Designing a nanobody against the toxin RelE

The target was the addiction module toxin RelE from Sphingomonas: MRAIRWSREARADLTEIDDCYRPLNADYARRIGRKAIAASGFLALHPGAGELLPDRLIRKWRVAGTPYLILYRVEGSNLRVVRLIHAARDWTNFV

The starting nanobody, numbered sequentially rather than by an antibody scheme, was: DVQLQASGGGSVQAGGSLRLSCVASQNISSFLGMGWYRQVPGSQRERVALIAGDKTAYAGSVEGRFTISRDNAKNSIYLQMNNLKPEDSAVYYCRAFGHGSYWGQGTQVTVSS

A model of the two together, with the target as the first chain:
């Protein structure tokens, strides 16, 4: 099984989502975090599941039941979560 | 880069009102949300108000007195502060939630007894 590594930027993405949503709907904020972590676990077992982006290095995967995408790459024996980003936002400037 | 410009601070007597403005350098609909924070010297910044989508949240100490609003056409958020109290005196900062936190420069609010 591949080790899962969240980049500094991806960990900050989680924190920012939580900071934004917890005061508005704490259950929703917790669900997003839980589902994102579960999705990274799924991707560690199925690293090819995400759609390969044009740069041929990064893949994207929708976190089920949320509007968020995991951007990730396979690095040998590791799965690196690069970013966690809202699908309706312009994330191309952050890759 | 995102730039946020906060303005509208000043001095006012207790019971008075002020309206803060924060203008963003890009389309604010691209952020997850925005908010207002405040800080007194020696303390951490505290959250005052948030707006994300059609939802808002307020600190208990300001609820019923402060109203956050958004105008996408002007790339701005606002904080209407009514019935101001001396304990509301602070530097107020706007924040945008995106792919990183973006903070404006502060605007001073001073409320006299």

All structures and outcomes here were predicted by computer, not measured in experiments.

The first candidate carried F97Y/H99W/Y102Q in the binder's CDR3. Phe97 had rested on the target's Glu16, Asp19 and Cys20. His99 had made a backbone hydrogen bond with target Arg83 and lain against Ile85 and Phe94, while Tyr102 only grazed Phe94. Predicted affinity decreased. No reliable pose emerged, so contacts could not explain why.

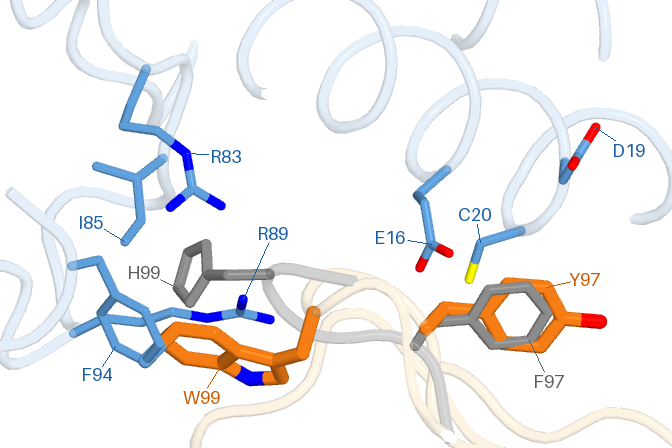
H99W and F97Y near target Glu16, Cys20, Ile85 and Phe94, with old side chains gray, new ones orange and target residues blue. These views use one predicted model apiece and draw its polar contacts as dashes; the description keeps to bonds found in a majority of the models.

Next came F97V/G98K/S101T, again on the starting design. Besides Phe97, it replaced Gly98 and Ser101, both hydrogen-bonded through the backbone to target Glu16. It was predicted to bind far worse. Its placement was uncertain, though valine may have covered less of the target helix than the aromatic ring had.

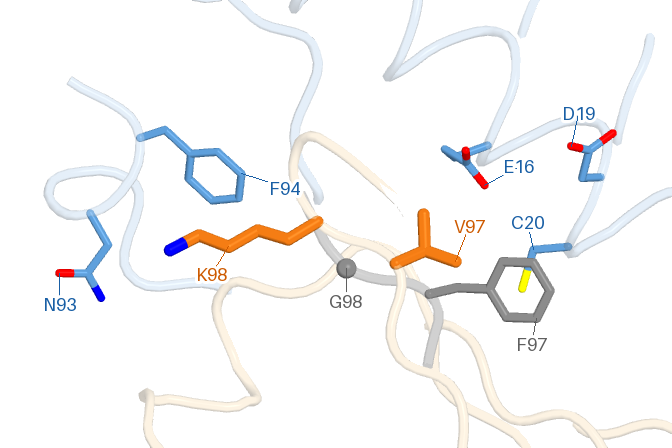
F97V and G98K beside target Glu16, Asp19 and Cys20.

G33R/G100S/S101P altered Gly33 in CDR1, which had brushed target Cys20, and two CDR3 residues with backbone bonds to target Glu16. These mutations were expected to hurt badly. There was no dependable structure, but proline lacks an amide hydrogen and could not have donated a backbone bond from position 101.

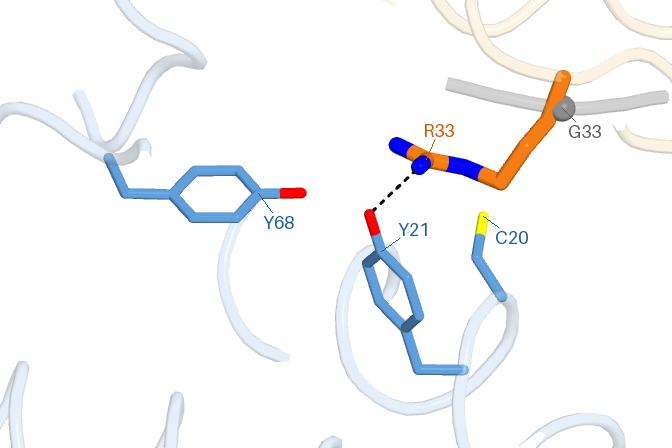
G33R with target Cys20, Tyr21 and Tyr68.

G98D/Y102K put charges in place of Gly98, bonded to target Glu16, and Tyr102, at the edge of target Phe94. The pair was predicted to be tolerated, without a gain, so the starting design stayed. Asp98 kept the backbone bond and formed a salt bridge with target Arg89, while Lys102 found no steady partner. Glu16 gained a backbone bond from the binder's His99 but lost one from Ser101, so gains and losses may have cancelled.

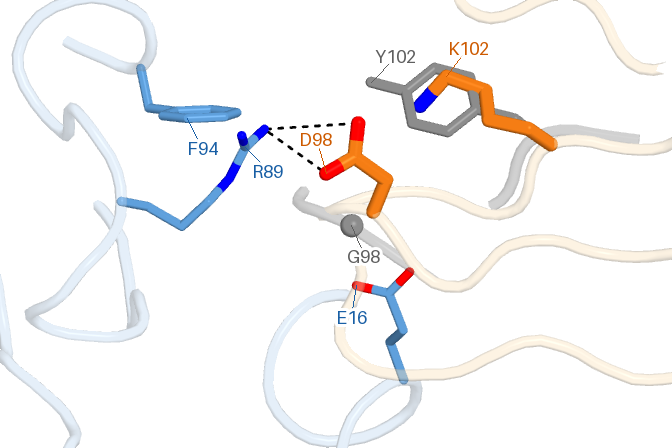
G98D and Y102K with target Glu16, Arg89 and Phe94.

G98P/H99N changed the same glycine and the histidine that had reached target Arg83, Ile85 and Phe94. This was predicted to diminish binding. No trustworthy pose was found, though proline at 98 would presumably have forfeited the backbone bond to target Glu16.

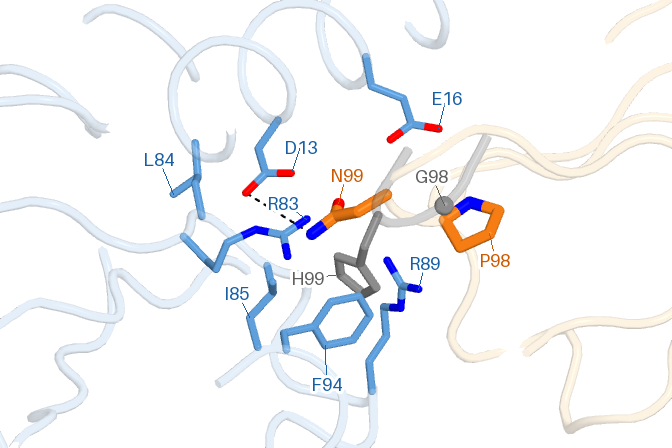
H99N and G98P near target Glu16, Arg83, Ile85 and Phe94.

In K55V/H99Y/G100R, the CDR2 residue Lys55, barely in reach of target Leu24, changed along with His99 and Gly100, the backbone partners of target Arg83 and Glu16. Predicted affinity decreased sharply. With no convincing pose, the loss could not be assigned to any one mutation.

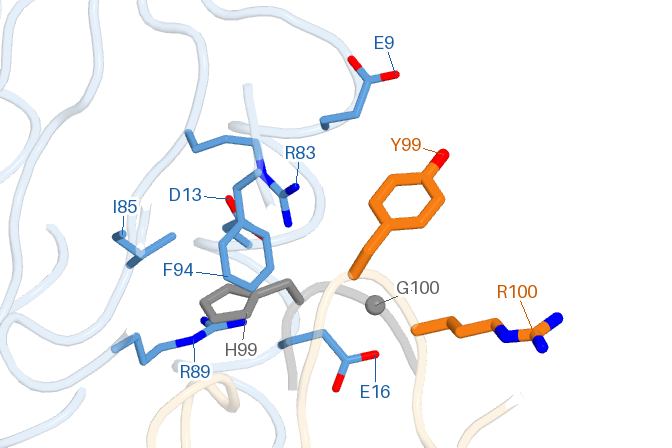
H99Y and G100R near target Asp13, Glu16, Arg83 and Phe94.

F97V/H99A removed two rings, one lying on the target helix around Cys20 and the other on target Ile85 and Phe94. The candidate was predicted to bind worse, and the starting design remained the best so far. Lost packing was a plausible cause, but the pose was too uncertain to confirm it.

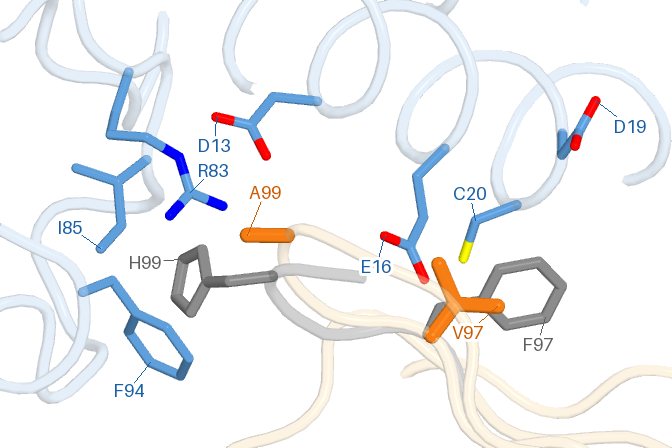
H99A and F97V laid onto the earlier design's pose, with target Glu16, Cys20, Ile85 and Phe94.

K55M/G98A revisited Lys55, with its glancing contact on target Leu24, and Gly98, with its bond to target Glu16. Predicted affinity increased, and this became the best design so far. Met55 packed against target Tyr21 and Leu24, and Ala98 made backbone bonds with both Glu16 and Arg89. Elsewhere, the binder's Gln26 and Leu32 gained hydrogen bonds to Arg89 and Tyr21, respectively, although its Arg95 lost a salt bridge to target Asp19. Methionine probably suited the hydrophobic patch better than charged lysine, but neither mutation was tested alone.

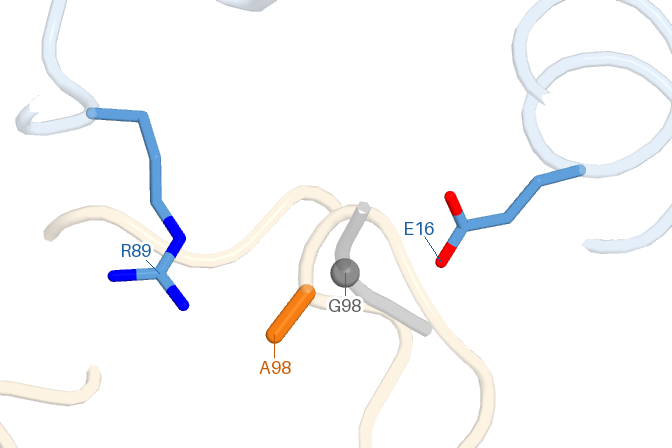
G98A with target Glu16 and Arg89.

On that background came L32I/L50V/H99Q. Leu32 had contacted target Glu16, Ile17 and Tyr21, Leu50 had covered Pro23 and Leu24, and His99 had reached Glu16, Ile85, His86, Arg89 and Phe94. The trio was predicted to boost binding greatly and was carried forward. Ile32 nestled among target Glu16, Ile17, Cys20, Tyr21 and Tyr68, while Val50 kept Leu24. Gln99 made backbone bonds with Glu16 and Arg83, hydrogen-bonded to Arg89 and still lay against Ile85 and Phe94. A better-fitting aliphatic shape at 32 and a flexible polar side chain at 99 may both have contributed.

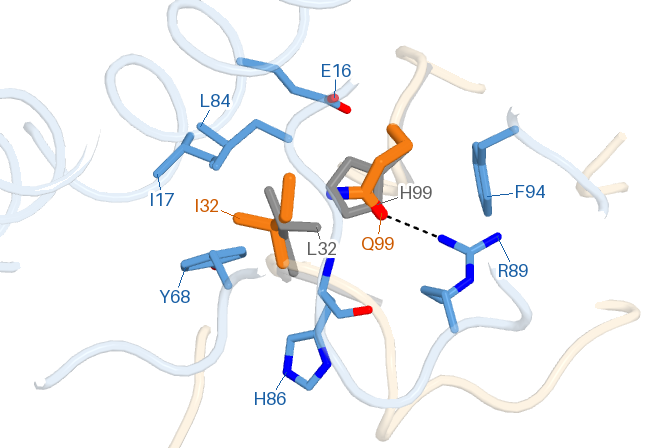
H99Q and L32I among target Glu16, Ile17, Tyr68, Arg89 and Phe94.

The single mutation G100P replaced a glycine whose backbone had bonded to target Glu16. It was predicted to be advantageous and joined the best design so far. Pro100 itself hardly touched Glu16, but the binder's Arg95 gained a salt bridge to that residue, and Ser30 gained a hydrogen bond to target Arg89. Gln99 traded its Ile85 and Arg89 contacts for a bond to target Asp13, and Gln26 let go of Arg89. Proline may have stiffened CDR3 in a shape that served its neighbours.

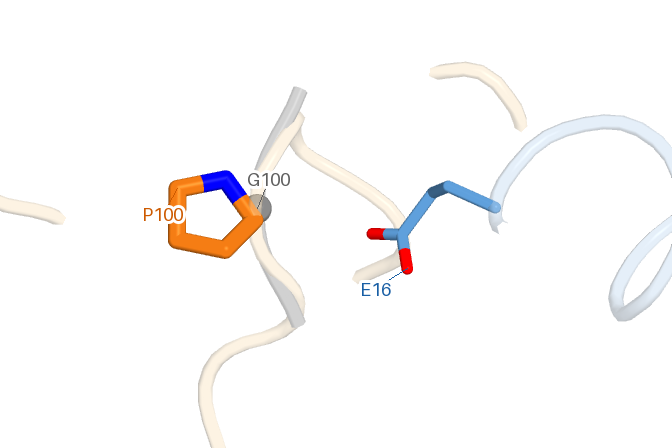
G100P beside target Glu16.

I32Y/A52S/M55Y changed three binder residues surrounding target Tyr21. Ile32 had also reached Ile17 and Tyr68, among others, and Met55 had reached Leu24 and Tyr28. The combination was predicted to be very damaging. Tyr32 retained most contacts and Ser52 added a hydrogen bond to Tyr21, but Tyr55 lay on Leu24 and Asn25, away from both Tyr21 and Tyr28. The binder's Ser30 also lost its bond to Arg89. New polar contacts apparently could not make up for these losses.

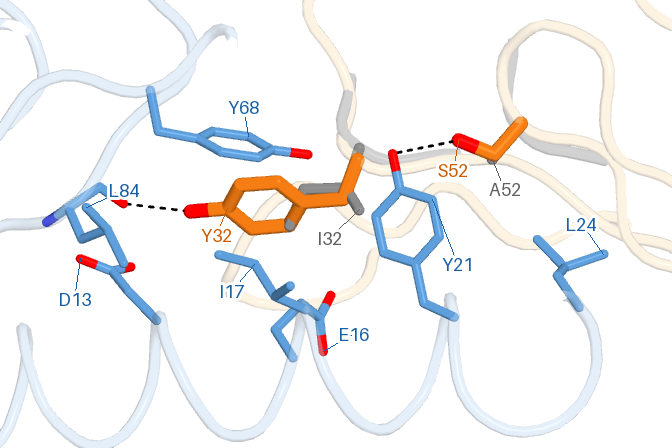
I32Y and A52S among target Ile17, Tyr21, Tyr68 and Leu84.

With T56N/F97V/S101K, the changes fell on Thr56, which skimmed target Leu24, on Phe97, spread over Glu16, Asp19 and Cys20, and on Ser101, which held Glu16 through backbone and side chain. Predicted affinity decreased steeply. Asn56 stayed peripheral and Lys101 formed a salt bridge with Glu16, but Val97 reached only Cys20, and the binder's Arg95 no longer paired with Asp19. The added charge was probably a poor substitute for the ring's coverage and serine's hydrogen bonds.

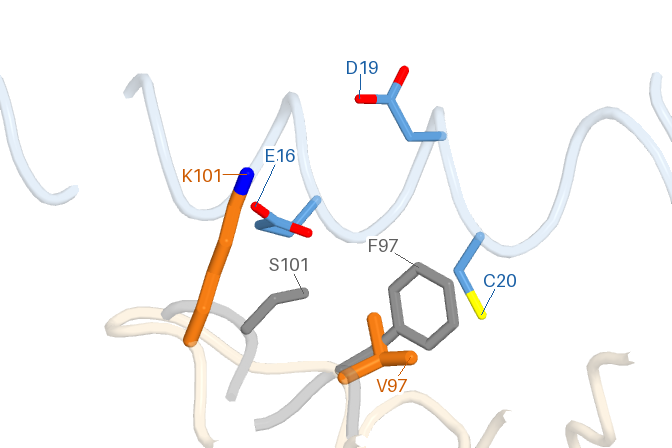
F97V and S101K with target Glu16, Asp19 and Cys20.

S30Y/P100L replaced Ser30, which sat against target Ala88 and hydrogen-bonded to Arg89, and Pro100, only lightly touching Glu16. This candidate was predicted to bind much worse. Tyr30 kept the packing without the hydrogen bond. Leu100 made little contact, yet the binder's Ala98 and Gln99 both lost their backbone bonds to Glu16, suggesting that proline had been organizing the loop.

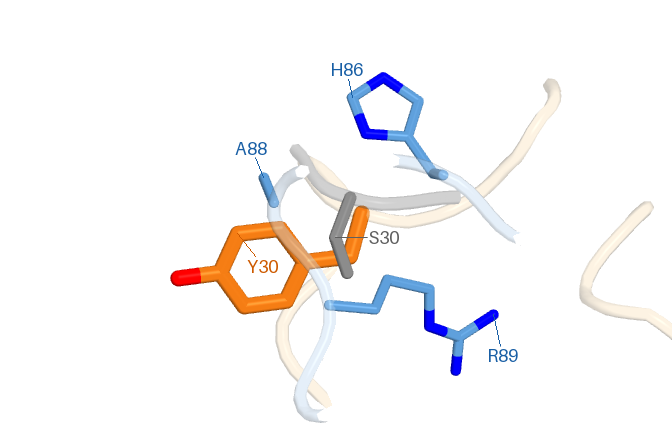
S30Y beside target His86, Ala88 and Arg89.

A57Y/P100T paired another replacement of that proline with a change at Ala57, which rested on target Pro23 and Leu24. It was expected to hurt severely. Tyr57 reached no new partners, and Thr100 scarcely met Glu16. The binder's Ala98 and Gln99 again lost their backbone bonds to Glu16, and Ala98 also lost Arg89. The repeated pattern supported a structural role for proline, although the tyrosine may have shared the blame.

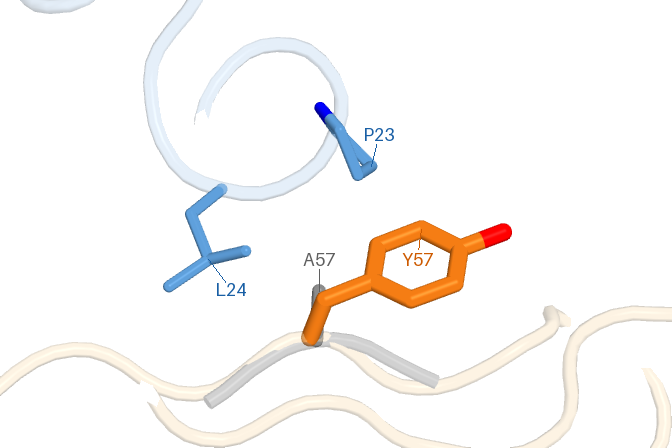
A57Y with target Pro23 and Leu24.

M55I changed only the methionine that spanned target Tyr21, Leu24 and Tyr28. It was predicted to diminish binding. Ile55 touched Leu24 alone, so hydrophobicity seemed insufficient here without methionine's length and flexibility.

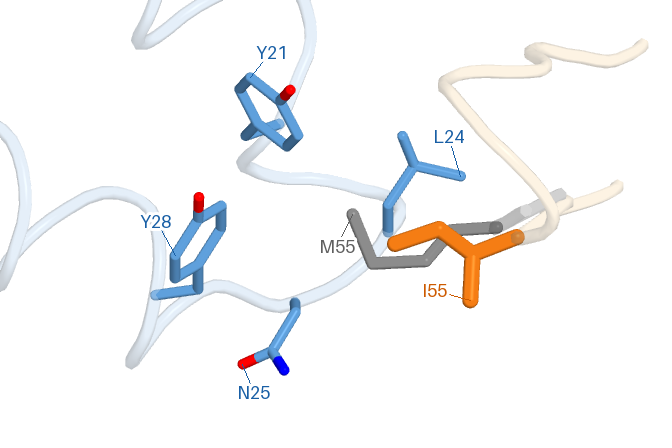
M55I among target Tyr21, Leu24, Asn25 and Tyr28.

A52Y enlarged the CDR2 alanine that lay against target Tyr21. Predicted affinity decreased greatly. Tyr52 still touched Tyr21, but the binder's Met55 no longer did, Arg95 lost its salt bridge to Glu16, and Ser30 lost its bond to Arg89. The bulky ring probably displaced the methionine and shifted the wider interface.

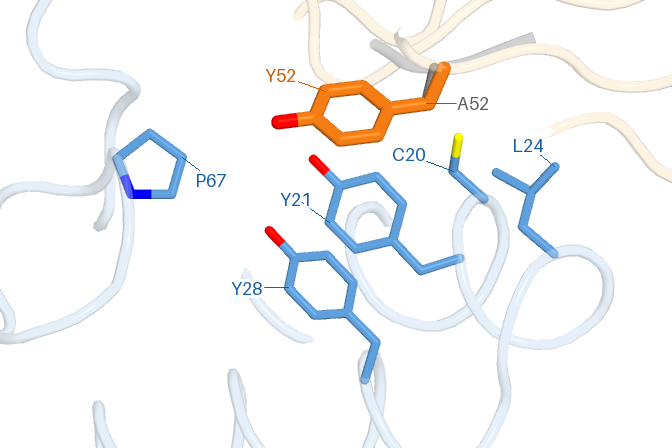
A52Y near target Cys20, Tyr21, Leu24 and Tyr28.

The best design overall carried L32I/L50V/K55M/G98A/H99Q/G100P. Its interface was modelled with confidence, and it was predicted to bind far better than the starting nanobody.

Its sequence was: DVQLQASGGGSVQAGGSLRLSCVASQNISSFIGMGWYRQVPGSQRERVAVIAGDMTAYAGSVEGRFTISRDNAKNSIYLQMNNLKPEDSAVYYCRAFAQPSYWGQGTQVTVSS

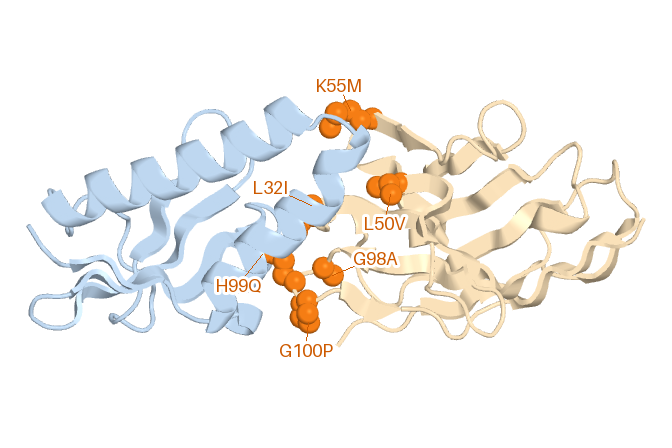
The final complex, with the target pale blue, the binder pale orange and side chains that differ from the start as orange spheres.

Taken together, the predictions favored a CDR3 fitted to the target's acidic helix. That meant Arg95 pairing with Glu16 and Asp19, phenylalanine at 97 covering the helix, and Ala98, Gln99 and Ser101 offering backbone bonds to Glu16, probably steadied by proline at 100. For the target's hydrophobic surface around Ile17, Tyr21, Leu24 and Tyr28, they favored isoleucine at binder position 32, a long, flexible methionine at 55, and compact residues at 50, 52 and 57. A small polar serine at 30 suited target Arg89.

The predictions argued most directly against a bulky ring at 52 and a shorter, branched side chain at 55. On the less certain evidence of combined mutations, they also argued against shrinking Phe97, replacing Pro100 or Ser101, and putting tyrosine at 30, 32, 55 or 57.